Tuning a nanobody against a DUF6504 protein

The target was a DUF6504 domain-containing protein from a Microbacteriaceae bacterium.

Target sequence: MGRIDEAVAVLVDHEGAPTLFRWREKDYQVSSRPVRWFARAEWWAGERAHRGIGSGVLEVEMWRFLATADGSKTSFELLHNSAANSWKLLRRFE

Starting nanobody, numbered sequentially along the chain: QVQLQESGGGLVQSGGSLRLSCAASRNIGSFSRLGWYRQAPGNQRELVASITSIGRIDYVDSVKGRFTISRDIAENTVYLQMNSLNPEDTAVYYCKGDNLAGTTVLEYWGKGTQVTVSS

Backbone model:
């Protein structure tokens, strides 16, 4: 399965972890403890010299978890851009 | 178009209890999440308690065991039972509804109700 890279609406708990998100008109309930890590923006390798990336390195919050819709469990990987307060679905596993 | 109206705030002594109510002009079963937030003067508005459409409940650590969120779909009302209140709970309490809509979250806020806890 290739990359999805679609904007999604996400509700978080009081610690900022995803609990529910909507993708393609379905609501997915997070059903495992989400795993969080931080990553640098993927575009940095090819565009660093052109954009002055050293002055504004973008760090994005990554999440992986199981979620259910219609009884099926699937693993999802989400990206949260904290500065823009926006979310993207990057991958679905299986 | 969607209206949320809080009630039940007031002045109470430390150790006391209050029950907040939030009446909605729309079926509360249609929200993706309903919740209570609070804001003390000079502070950011913070989540206190929330309940999702599937019944998942979240509480901030400082209120666990003291506060209980519930909803009555037939009465179209969400509640916050607040027990063992202390002065740090003093704030304006807001009811909030959230709907997941496409790629955005639609947010609906009430006007707030003041809770004041005296020592």
């Amino acid at each position: 399965m290739g990359r999805i890279d679609e904007a999604v609406a996400v509700l978080v708990d009081h610690e900022g972890a995803p609990t529910l998100f909507r993708w393609r008109e379905k609501d997915y309930q997070v059903s495992s403890r989400p795993v969080r890590w931080f990553a640098r923006a993927e575009w940095w390798a090819g565009e660093r010299a052109h954009r002055g990336i050293g002055s504004g390195v973008l760090e994005v919050e990554m999440w992986r978890f199981l979620a259910t819709a219609d009884g099926s469990k699937t693993s999802f990987e989400l990206l949260h851009n904290s500065a823009a307060n926006s979310w993207k679905l990057l991958r679905r596993f299986e | 178009q969607v209206q949320l109206q809080e009630s039940g705030g007031g002045l109470v002594q430390s150790g006391g209890s209050l029950r907040l109510s939030c009446a909605a002009s729309r079926n509360i079963g249609s929200f993706s999440r309903l919740g209570w937030y609070r804001q003390a003067p000079g502070n950011q508005r913070e989540l206190v308690a929330s309940i999702t459409s599937i019944g998942r409940i979240d509480y901030v650590d400082s209120v666990k065991g003291r506060f209980t969120i519930s909803r009555d779909i037939a009465e179209n009302t969400v509640y916050l039972q607040m027990n063992s209140l202390n002065p740090e709970d003093t704030a304006v309490y807001y009811c909030k509804g959230d709907n997941l809509a496409g790629t955005t979250v639609l947010e609906y806020w009430g006007k707030g109700t003041q809770v004041t806890v005296s020592s």

All structures and binding changes here were predicted by computer, and none was measured in the lab.

After I54L and L100D, the nanobody was predicted to bind far more weakly than the starting design, which remained the baseline. Its I54 in CDR2 had rested against target Q29, and L100 in CDR3 against target A9, L11, L20, F21 and R22. The mutant could not be placed reliably, plausibly because aspartate put a charge on that largely nonpolar patch.

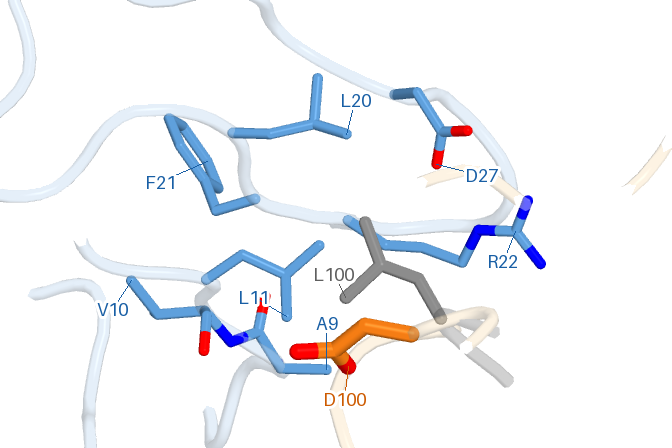
L100D overlaid on the earlier pose near target A9, L11, L20 and R22, with the old side chain gray, the new one orange and target residues blue. Each close-up shows one of several predicted models, with close polar atoms joined by dashes; some don't hold up in repeat predictions, and the text doesn't count them.

R33D with I54S sharply weakened predicted affinity and left the binding position uncertain. In CDR1, R33 had lain against target L11 and hydrogen-bonded to the backbone of target V12. A short, acidic aspartate probably could do neither, while serine offered less surface to target Q29.

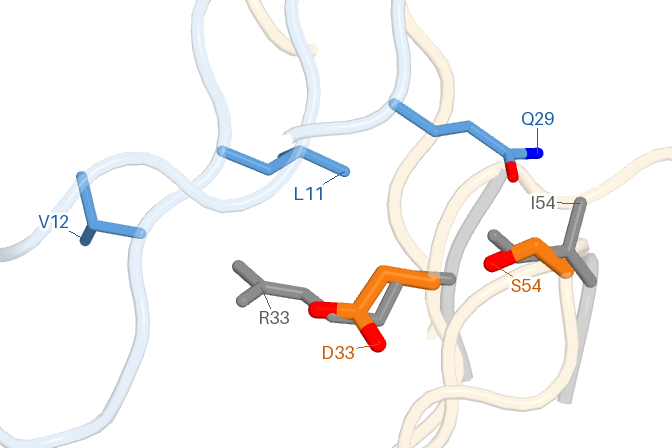
R33D and I54S with target L11, V12 and Q29.

Under R56T and L100F, computed affinity went up, making this mutant the baseline. CDR2 position 56 traded a hydrogen bond to the target's V30 backbone for one to its Q29. The broad ring of F100 covered leucine's old patch and also reached target V10 and D27. Nearby, binder I54 picked up target L20, and T103 target V8. Either substitution could have supplied the gain.

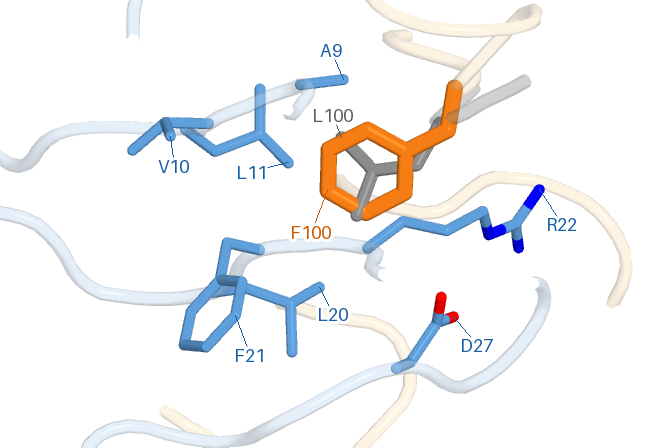
L100F with target A9, V10, L11, L20, F21, R22 and D27.

Per the model, S32N with T104I probably enhanced recognition of the target, and both were carried forward. S32 in CDR1 had only grazed the target, whereas the longer asparagine hydrogen-bonded to target D27. Position 104 in CDR3 just brushed target A9 before and after, and binder I54 lost touch with target L20. The new bond seems the likelier cause, though it was not tested alone.

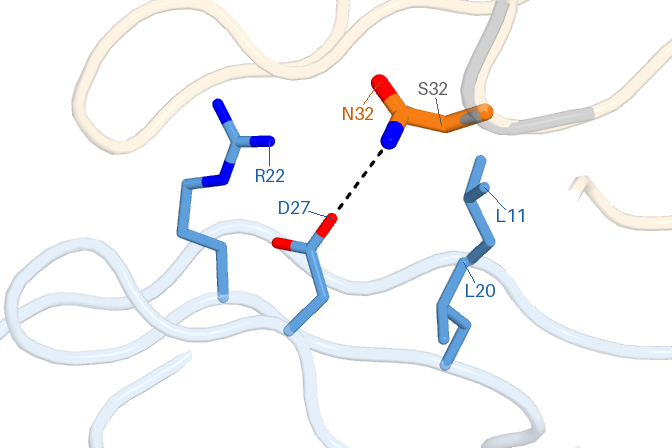
S32N with target L11, L20, R22 and D27.

The next mutant carried D58N and G102S, and its predicted binding was diminished. D58 in CDR2 had nestled against target D13 and H14, hydrogen-bonding to the histidine and its backbone. Asparagine removed a possible repulsion with target D13 but made no lasting contact, and binder Y59 lost its backbone bond to target H14 too. Position 102 in CDR3 stayed marginal, so losing the grip on H14 was probably what hurt.

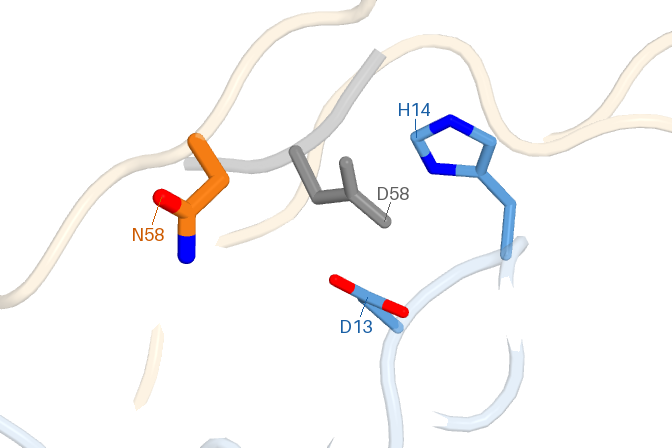
D58N with target D13 and H14.

After D98Y and F100D, the model showed a large loss of affinity against the baseline and no dependable pose. D98 in CDR3 had touched target L11, and F100 had spread across the target's strands. As before, aspartate at 100 looked a poor substitute for a hydrophobic side chain.

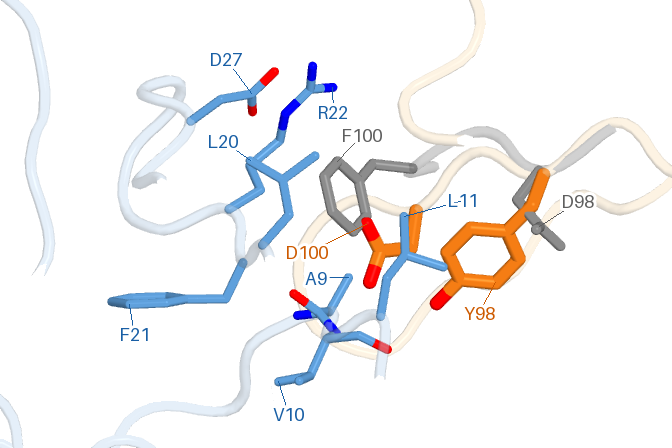
F100D and D98Y overlaid on the earlier pose near target A9, L11, L20 and R22.

Pairing R33S with D98Y weakened predicted affinity. Serine scarcely reached target L11 and lacked arginine's bond to the target V12 backbone, a likely reason for the drop. Y98 still leaned on target L11, and since this complex held together, F100D was probably the bigger problem in the previous mutant.

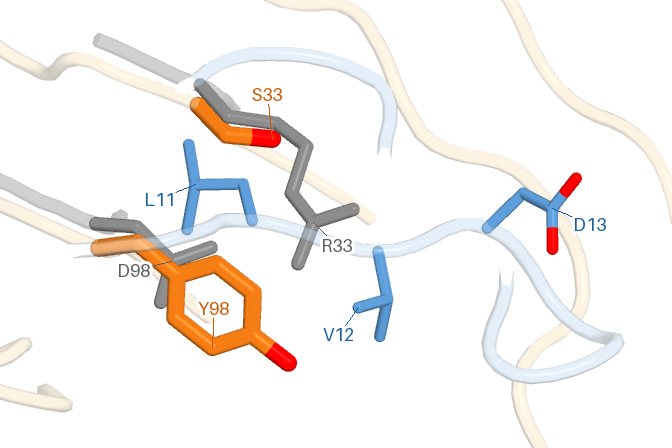
R33S and D98Y with target L11, V12 and D13.

Under F100Y and G102Y, computed affinity fell steeply, with no trustworthy pose. Tyrosine added a polar hydroxyl to the ring lying on the target's strands, and put a bulky group where G102 had skimmed target A9 and R22. Either might have disrupted the fit of CDR3.

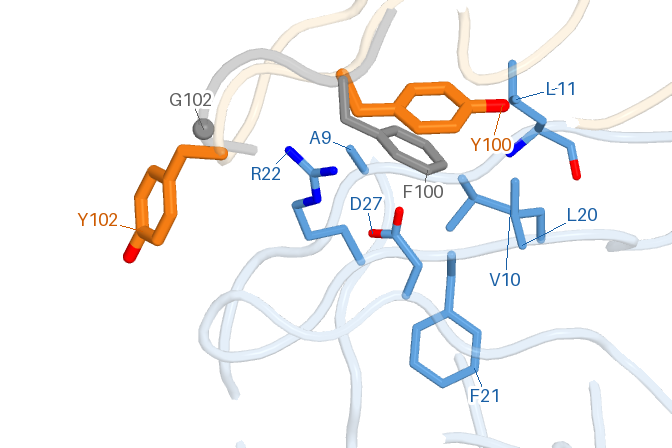
F100Y and G102Y overlaid on the earlier pose near target A9, L11, L20 and R22.

According to the model, S53T with T103S probably left recognition intact, so the baseline stayed. CDR2 position 53 gave up only a faint contact with target L20. Serine at 103 in CDR3 met target A7 and V8 as threonine had, suggesting the methyl group was dispensable.

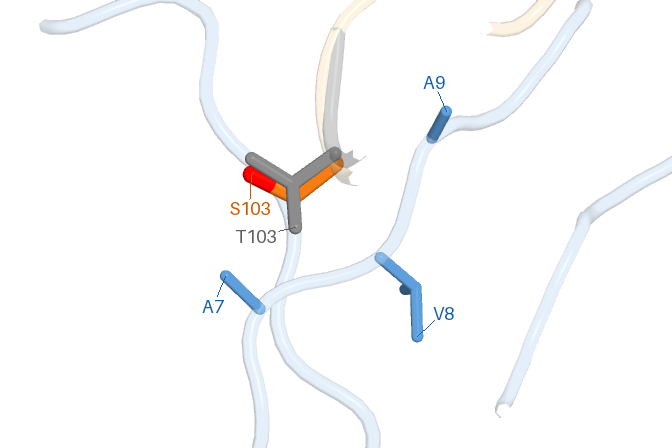
T103S with target A7, V8 and A9.

In the mutant with R33H and D58N, predicted binding was greatly diminished and the pose unresolved. These positions had bonded to target V12 and H14, respectively. An earlier D58N mutant had suffered less, so histidine, with less reach than arginine, probably compounded the damage.

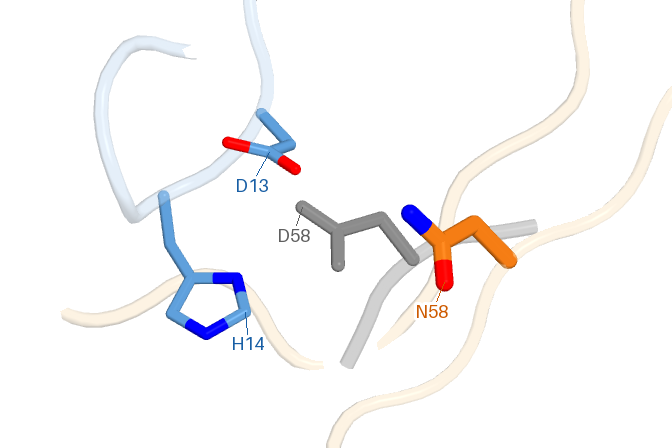
D58N with target D13 and H14.

After S53K and I104V, the nanobody was predicted to bind about as well as the baseline, which was kept. Lysine found no stable partner where serine had grazed target L20, and valine brushed target A9 as isoleucine had. Both positions appeared peripheral.

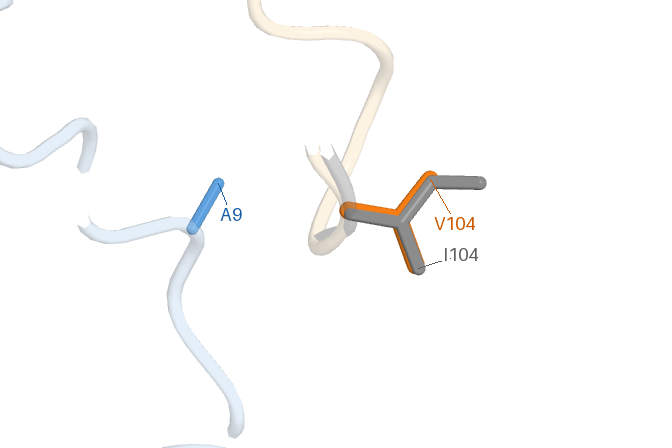
I104V with target A9.

N32L with G102P severely weakened predicted affinity, and the model could not settle on a complex. Leucine could not form asparagine's hydrogen bond to target D27, and proline may have bent CDR3 where the flexible glycine had passed target A9 and R22. Their effects could not be separated.

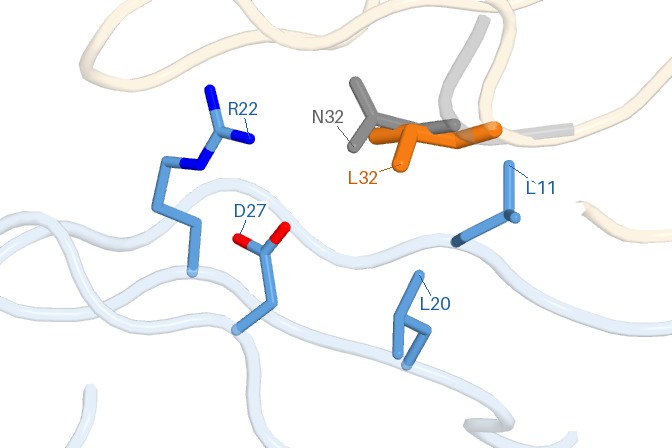
N32L with target L11, L20, R22 and D27.

Under T52A and D58P, computed affinity went down. CDR2 position 52 kept a slight contact with target L20 and lost one with Q29. Proline abandoned aspartate's hold on target D13 and H14, and binder Y59 again lost its bond to H14. New contacts from binder L47 to target D13, and from binder I54 to target L20 and D27, apparently did not compensate.

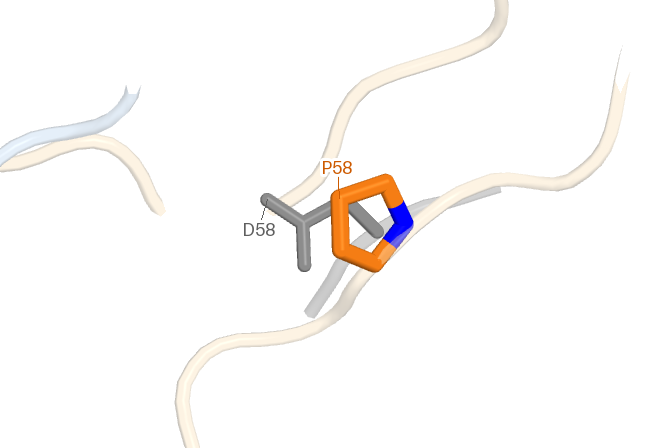
D58P, with the old binder overlaid on the new pose and no target residue near enough to draw.

Per the model, Y59R with D98E probably left recognition much as it was, and neither was adopted. Glutamate rested on target L11 as aspartate had. Arginine at 59 in CDR2 lost the backbone bond to target H14, hinting that this bond mattered less than those made by binder D58.

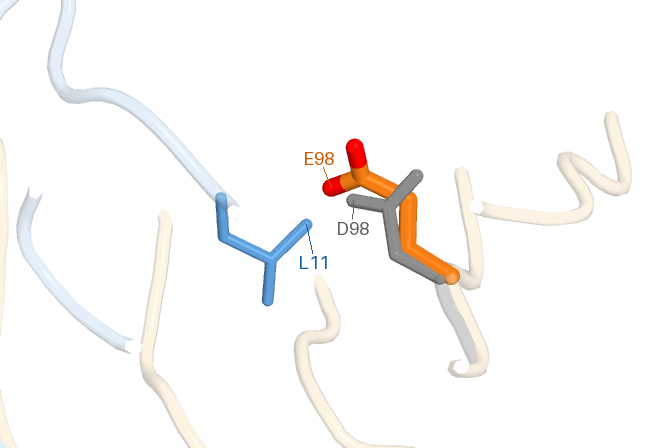
D98E with target L11.

The mutant with I54F and T103A had enhanced predicted binding and became the baseline. Where isoleucine had met only target Q29, phenylalanine also lay across target L20 and D27. Alanine at 103 kept the contacts with target A7 and V8. The ring's wider coverage is the likelier explanation, though the two changed together.

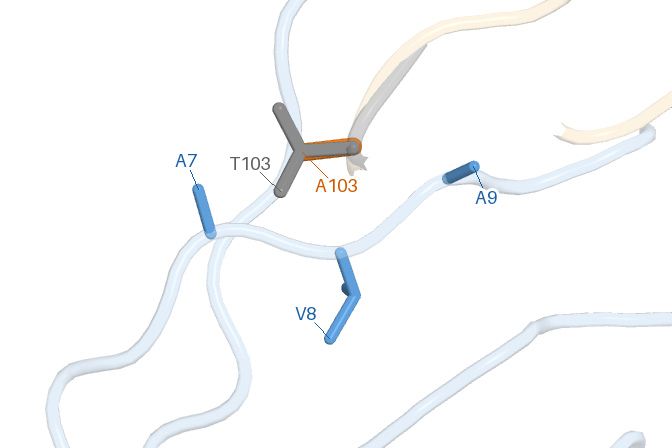
T103A with target A7, V8 and A9.

After T56D and F100G, the model showed a large loss of affinity and no reliable placement. T56 had hydrogen-bonded to target Q29, while F100 had covered the nonpolar patch and bonded through its backbone to target R22. Glycine presumably left that patch bare, and the new charge at 56 may have added to the cost.

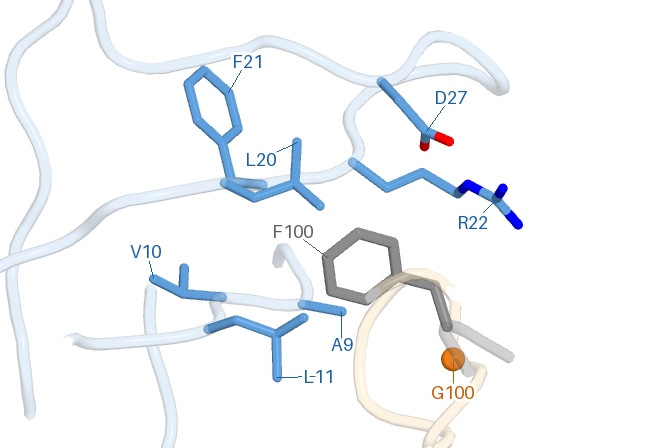
F100G overlaid on the earlier pose near target A9, L11, L20 and R22.

The best design combined S32N, I54F, R56T, L100F, T103A and T104I. It had a confidently modelled interface and was predicted to bind far better than the start.

Final nanobody: QVQLQESGGGLVQSGGSLRLSCAASRNIGSFNRLGWYRQAPGNQRELVASITSFGTIDYVDSVKGRFTISRDIAENTVYLQMNSLNPEDTAVYYCKGDNFAGAIVLEYWGKGTQVTVSS

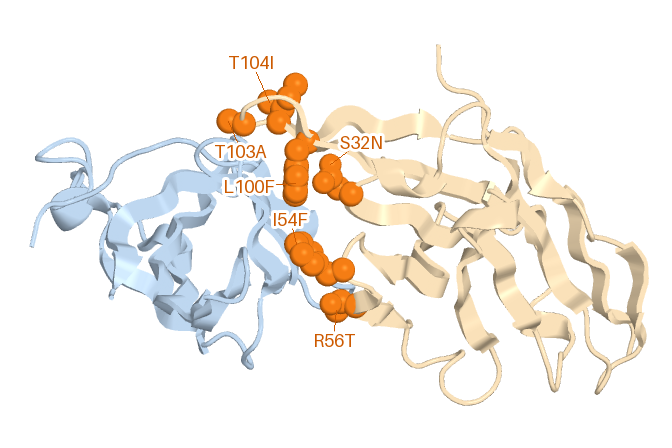
The final complex, with the target pale blue, the nanobody pale orange and side chains that differ from the start as orange spheres.

Although substitutions always came in pairs, the predictions favored a consistent recipe: hydrophobic cover for the target's strands, with hydrogen bonds around it. That meant phenylalanine at binder position 100 over target A9, L11 and L20, and another at 54 over target L20, D27 and Q29. Among polar residues, they favored binder R33 for the target's V12 backbone, D58 for its H14, N32 for its D27 and T56 for its Q29.

Binder positions 53, 59, 103 and 104 looked tolerant, and 98 accepted either acid. The predictions argued against aspartate, glycine and possibly tyrosine at 100, against shortening R33, and against replacing D58, despite its acidic neighbor on the target. Every mutant that altered binder G102 also fared worse, so glycine remained the safer choice there.